# Shaping a minibinder for a Holliday junction resolvase

Our target is a Holliday junction resolvase from Bacillaceae.

Target sequence: MNYVGIDPSTTTGICVLNEDGEVITTDEVKTDTKEEPQRFIELAEQVVNYIEQGDKVTIEGFSYGSKGQGVSTQYGIGWAIRIKLVELQEMNYIHGYTDVAPSALKKFVTGKGNAAKDIIMRDVFKKWGFENNSNNICDAYALARFGLEKGVE

Starting binder: MIRLLKDLYKIVKEKADEKGDEAAQAILKEKKAYIDKHAGEADDKNATKEEYNILNAFLALFRLLKQ

Folding the sequences together gives this model.
Amino acid sequence: MNYVGIDPSTTTGICVLNEDGEVITTDEVKTDTKEEPQRFIELAEQVVNYIEQGDKVTIEGFSYGSKGQGVSTQYGIGWAIRIKLVELQEMNYIHGYTDVAPSALKKFVTGKGNAAKDIIMRDVFKKWGFENNSNNICDAYALARFGLEKGVE
Amino acid sequence: MIRLLKDLYKIVKEKADEKGDEAAQAILKEKKAYIDKHAGEADDKNATKEEYNILNAFLALFRLLKQ
């Protein structure tokens, strides 16, 4: 049984930790398909390939109030992944997933939920020694660590 | 993907056998044959279109069997 962190985006971050907090896998998931909603479907299909039976899944929650380009795409990706997770849950392949608000994740890693210039990548390295050049993978690492340390279902 | 498909096959097959659903059992036999034929493929990270089709077929079949 492992802890899986999922950071939904067009380049979705994945991190898998074992029960001892050791990294088994990190990856960024993307598709060449540009058409929506097919793009969302394909991202979600690729993400579930990183989940094994009984794994505990932590996914970053939506950022409500966000503006700008790509907001609808982020909601589409986020919900498509969650639909797949629910389908796996219905099969008892996993027990469910934990949704972690972006501010809660920041607070978990840095101690400050709304620090404007805090970078999860830097504080993940300071706190656990994990280093990666991808913000998406670092966010996914923090999510998996959240699951490990907070005793998610 | 082949590893995931093997895991899900087992779950769906158990449910289809529990329900005695012969149509589901036939679908599962066909998809299992594909999985076994392609089990030796090296790149599990880069799933093929047919592997994704089988994934979605298993998820849908289980939902129908659950009802």

Every structure and every effect on binding described here is computed, not measured.

## The binder's central loop and contact helices

We begin with N46K+Y52M+N53E+L59I. In the binder's third helix, Y52 rests on target E45 and Q46, and L59 on target K84 and E87. Binder N46, in the loop, and N53 have no stable partner. After these substitutions, the binder is predicted to hold the target more tightly than the starting design does.

The new K46 forms a salt bridge with target D32, M52 keeps target E45, I59 keeps the leucine's partners, and E53 touches nothing steadily. The loop also rearranges, giving up a bridge to target D27 and gaining a backbone hydrogen bond to target Q46. The new charge pair may help, but we cannot assign the credit. All four substitutions go into our working design.

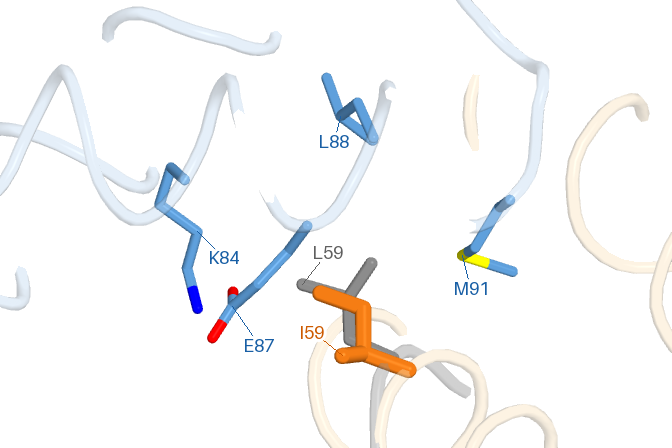
L59I beside target K84, E87, L88 and M91, with the old side chain gray, the new one orange and target residues blue. These views use one predicted model apiece and draw its polar contacts as dashes; the text goes by what most predictions agree on, which may be fewer bonds.

Next is L4I+D7I+K46Y+F62L. In the binder's first helix, L4 lies against target V48 and Y93, and D7 against that same tyrosine. Binder K46 pairs with target D32, and F62 covers target M91. The predicted consequence for complex formation is a large loss. No reliable bound arrangement emerges, so we can only suspect the cost of removing a charge pair while reshaping hydrophobic contacts.

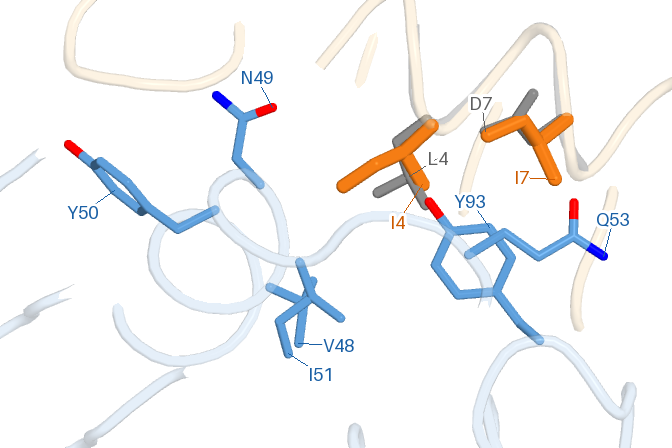
L4I and D7I, laid onto the earlier design's pose, near target V48, N49 and Y93.

Now take M1I+M52L+F58I+I59V. Binder M1 touches target N49 and hydrogen-bonds to it through the backbone. M52 meets target E45, F58 grazes target M91, and I59 sits on target K84 and E87. Against the working design, this variant ranks far lower for predicted binding. It cannot be placed with confidence. Every replacement is still hydrophobic, which suggests that shape matters too.

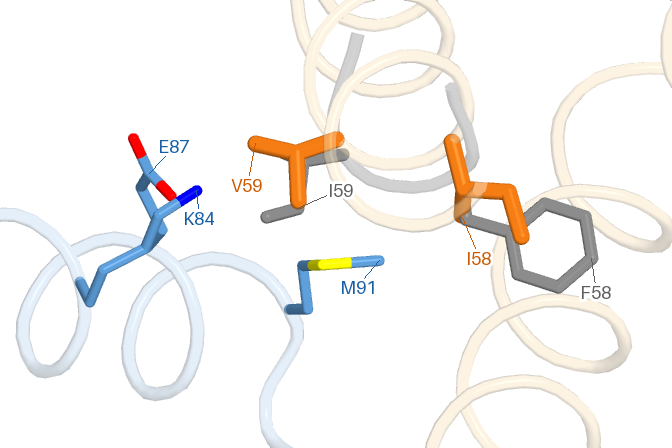
I59V and F58I with target K84, E87 and M91.

The fourth trial is L4K+K45S+I59L+F62Y. Binder L4 contacts target V48 and Y93, and K45 target N49 and Y50. Binder I59 lies on target K84 and E87, and F62 on target M91. The prediction is a probable impairment, and a large one.

Yet K4 gains a salt bridge to target E52 and a hydrogen bond to the backbone of target I51. Binder S45 lets go, L59 trades target K84 for M91, and Y62 adds target E90. Perhaps the new polar bonds cannot repay a loosened loop and a charge placed on a hydrophobic patch.

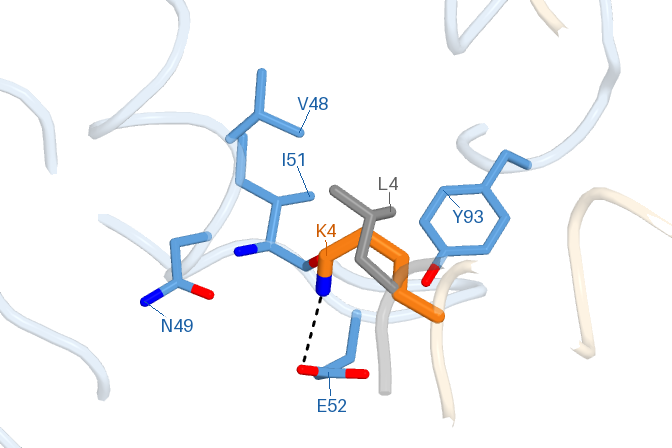
L4K among target V48, N49, I51, E52 and Y93.

## The binder's termini and first helix

K66R changes a lysine near the binder's C-terminus that only brushes target E90. In silico, it should leave affinity about where it is. The arginine does form a salt bridge with that glutamate, but water may compete too well at the rim for it to pay. We keep the lysine.

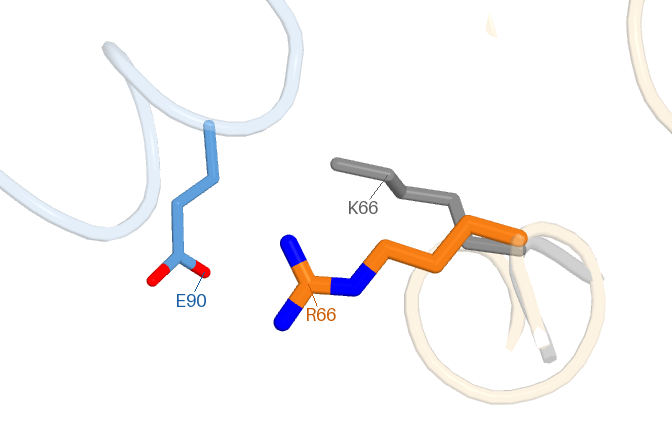
K66R beside target E90.

L5N changes a first-helix leucine with no lasting target contact. Adding it to the binder is expected to make binding tighter. The asparagine has no steady partner either, so the contacts do not explain the gain. A polar side chain may simply suit this position better. N5 joins the working design.

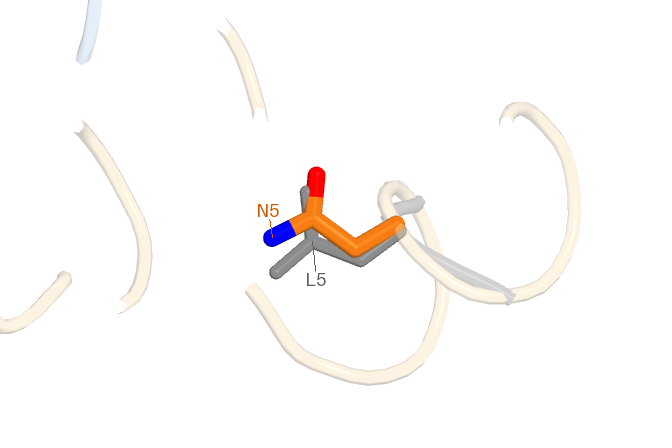
L5N, with no target residue near enough to be drawn.

Then comes M1N+R3N+M52K+I59R. Binder M1 engages target N49, R3 leans on target E52, M52 on target E45, and I59 on target K84 and E87. The modelled binder now holds on far more loosely than the working design does, and has no dependable pose. Positive charges near glutamates sound attractive, but these substitutions may sacrifice nonpolar packing, and R59 could be repelled by target K84.

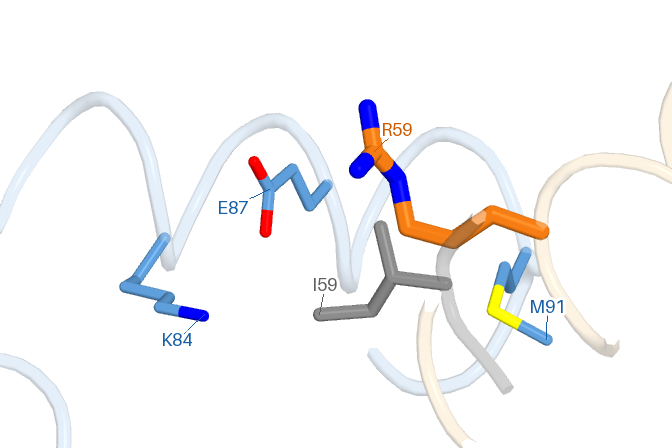
I59R with target K84, E87 and M91.

With I11W, we alter a binder residue nestled against target M91 and Y93. The computed effect on complex formation is a large loss. There is no trustworthy structure to inspect, but the indole ring is plausibly too bulky for the space that isoleucine occupies.

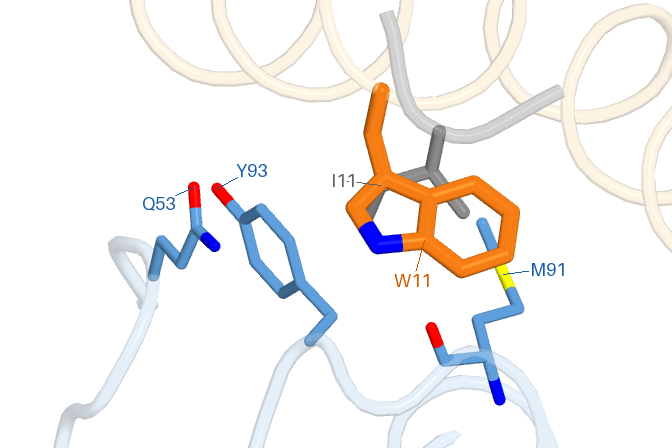
I11W near target Q53, M91 and Y93.

K66R comes up again, now alongside binder N5, with the lysine still skimming target E90. Benchmarked against the working design, it ranks about equally for predicted binding. The same salt bridge appears, again without evident benefit, and the substitution is left behind.

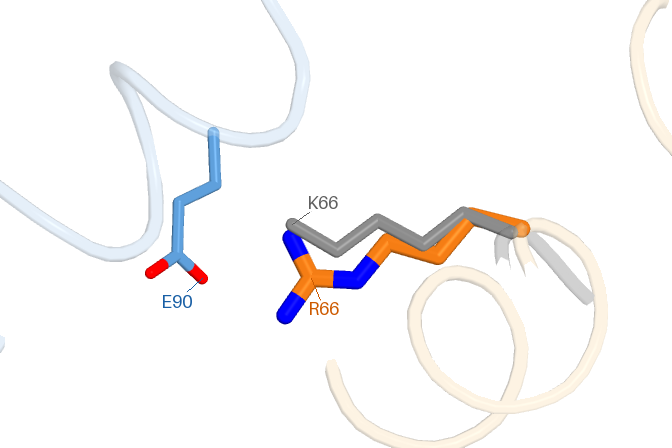
K66R and target E90.

What about M1L alone? The binder's first residue packs against target N49 and makes a backbone hydrogen bond to it. The model points to a probable, severe impairment. Leucine keeps the packing but loses that bond. Binder A47 also loses its bond to target Q46, and I59 its contact with target K84, although contacts form with target Y93 and E42. The binder may be sitting differently, but these exchanges hardly explain so large a drop.

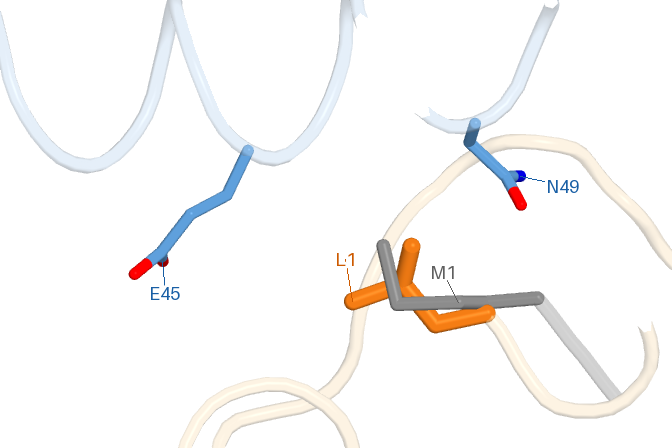
M1L beside target E45 and N49.

## The loop facing target Q46 and N49

Consider R3P+D7S+K45V+A47T. Binder R3 rests on target E52 and D7 on target Y93. In the loop, K45 scarcely reaches target N49, while the backbone of A47 bonds to target Q46. In silico, this set should lower affinity sharply.

The new T47 adds hydrogen bonds to target Q46 and N49, S7 stays on the tyrosine, and V45 makes only glancing contact. P3, however, loses touch with the target. Proline also lacks a backbone amide hydrogen and could disturb the start of the helix, though this trial does not isolate it.

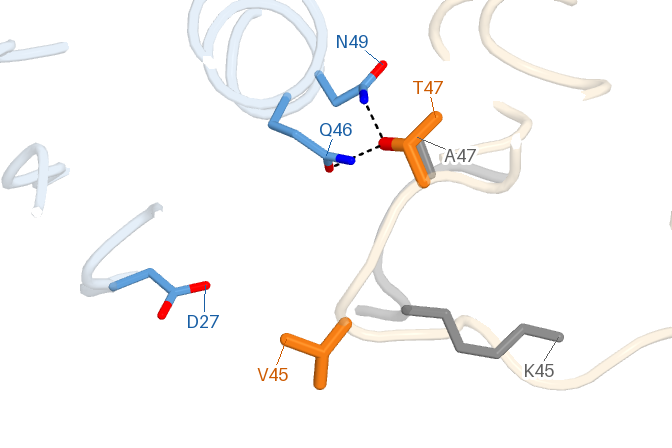
A47T and K45V with target D27, Q46 and N49.

D43N removes a charge from a binder loop residue that has no regular target partner. Adding it should make little difference to predicted binding. The asparagine just grazes target N49, probably too lightly to matter, and we keep D43.

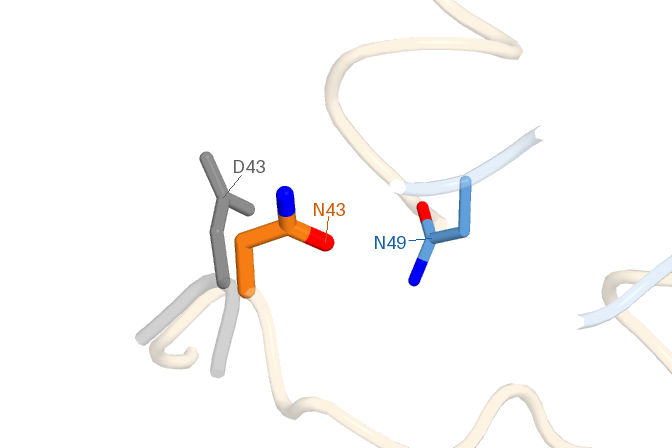
D43N near target N49.

## Along the binder's third helix

F62I replaces the binder's aromatic ring over target M91. Afterwards, the binder is predicted to grip far more loosely than the working design. Isoleucine still reaches the methionine, but binder L8 loses target L88, I11 loses target M91, and L55 loses target E45. The broad phenylalanine ring therefore seems to support the packing of both contact helices.

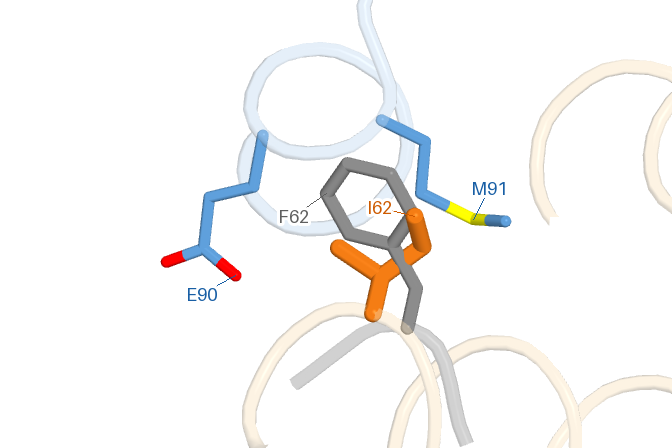
F62I with target E90 and M91.

L55K+I59V+F62L+R63E runs down one face of the helix. Binder L55 touches target E45, I59 target K84 and E87, and F62 target M91, while R63 forms salt bridges with target E87 and E90. For complex formation, the calculation gives a heavy loss. The bound position is uncertain, but a glutamate facing acidic residues is a likely liability, as is thinner hydrophobic packing.

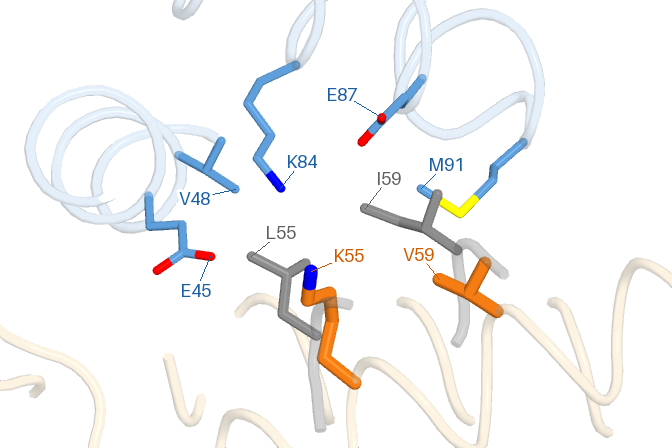
I59V and L55K near target E45, V48, K84, E87 and M91.

L64K changes a leucine on the same helix that makes no sustained contact with the target. Compared with the working design, it ranks higher for predicted binding. The lysine makes none either, so direct contact offers no explanation. It may favor the helix's water-facing side, or complement the acidic target from a distance. We carry K64 forward.

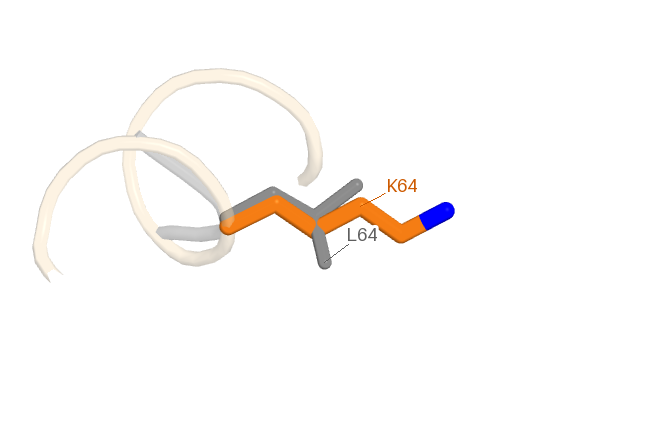
L64K, with no target residue within drawing range.

## Around target E45 and E90

Now we have M1T+A47H+M52Y+F62V. Binder M1 lies against target N49, by now without its backbone bond. A47 bonds to target Q46, M52 rests on target E45, and F62 on target M91. The forecast is a probable major impairment. No convincing pose is found. Valine at binder position 62 may repeat the trouble seen with isoleucine, which also branches close to the backbone, but the other substitutions could contribute.

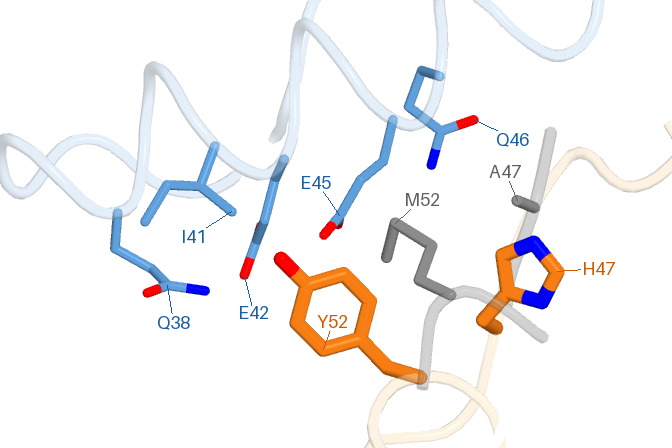
M52Y and A47H, superimposed on the earlier design's pose, near target I41, E42, E45 and Q46.

In A33K+D44A+M52L+K66R, binder A33 sits in the second helix without a stable target contact. The backbone of D44 bonds to target N49, M52 meets target E45, and K66 brushes target E90. In silico, the combination should lower affinity.

K33 finds no partner, L52 keeps target E45, and R66 bridges to target E90. Meanwhile A44 loses its hydrogen bond, and binder L8 and L55 lose some packing, although M1 regains its backbone bond. Those losses may outweigh the gains.

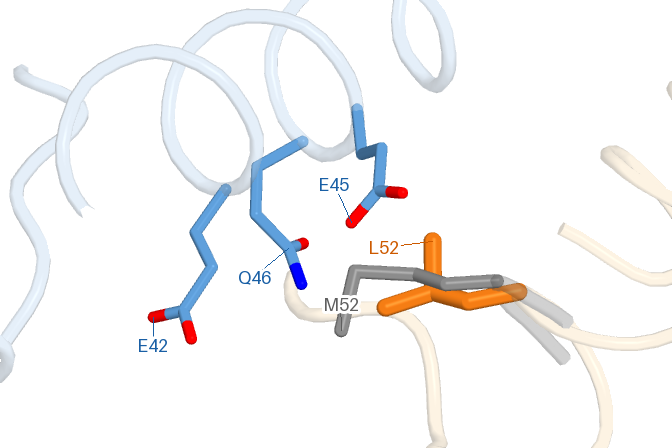
M52L beside target E42, E45 and Q46.

Next is V12S+A47M+M52Y+N56D. Binder V12 lightly touches target M91, A47 bonds to target Q46, and M52 lies on target E45. Binder N56 hydrogen-bonds to both target E45 and K84. Adding these substitutions is expected to make binding much weaker.

S12 changes little, while M47 and Y52 add packing. D56 forms a salt bridge with target K84, but also brings negative charge close to target E45 and E87, and binder K46 loses target D32. Repulsion is a plausible cause: asparagine can donate and accept hydrogen bonds among these mixed charges, whereas charged aspartate can only accept.

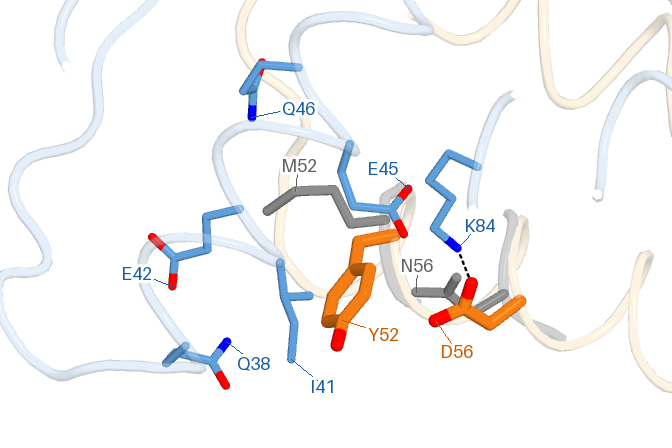
M52Y and N56D with target I41, E42, E45, Q46 and K84.

K66R is now tried alone in the design carrying K64, where the original lysine still hardly reaches target E90. The binder is predicted to hold on about as tightly as the working design. This time arginine also only skims the glutamate, consistent with a peripheral position, and K66 stays.

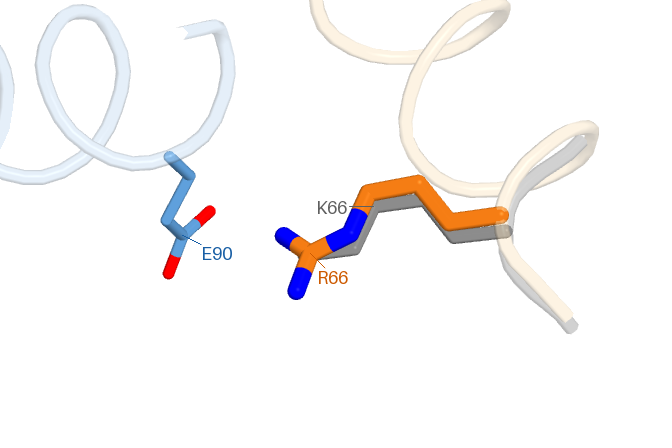
K66R next to target E90.

## The interface as a whole

The best design carries L5N+N46K+Y52M+N53E+L59I+L64K. It ranks far above the start for predicted binding, and its interface is modelled with confidence.

Final binder: MIRLNKDLYKIVKEKADEKGDEAAQAILKEKKAYIDKHAGEADDKKATKEEMEILNAFIALFRKLKQ

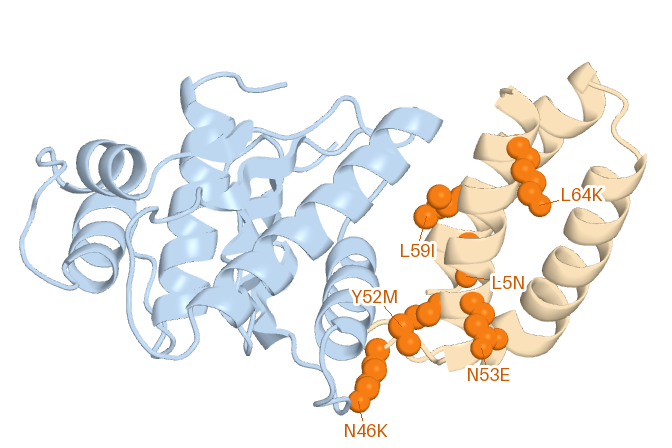
The whole final complex, with the target pale blue, the binder pale orange and side chains that differ from the start as orange spheres.

So what does this target want? The predictions favor closely fitted hydrophobic side chains over target V48, L88, M91 and Y93, supplied by binder L4, L8, I11 and F62. They also favor nonpolar binder M52, L55 and I59, presumably lying along the carbon stems of target E45 and E87.

Around that core, they favor a neutral amide at binder position 56, between target E45 and K84, and positive side chains facing acids: R63 at target E87 and E90, K46 at target D32, and R3 at target E52. The backbone of binder D44 and A47 ties the loop to target N49 and Q46. Away from direct contact, polar residues are preferred to leucine at binder positions 5 and 64.

The predictions argue against tryptophan at binder position 11, isoleucine at 62 and even leucine at 1, each costly on its own. Acidic residues at binder positions 56 and 63 look unfavorable too, though they appear only alongside other substitutions. An extra salt bridge at the rim brings no clear predicted gain, so the safer course is to preserve the fit of the core.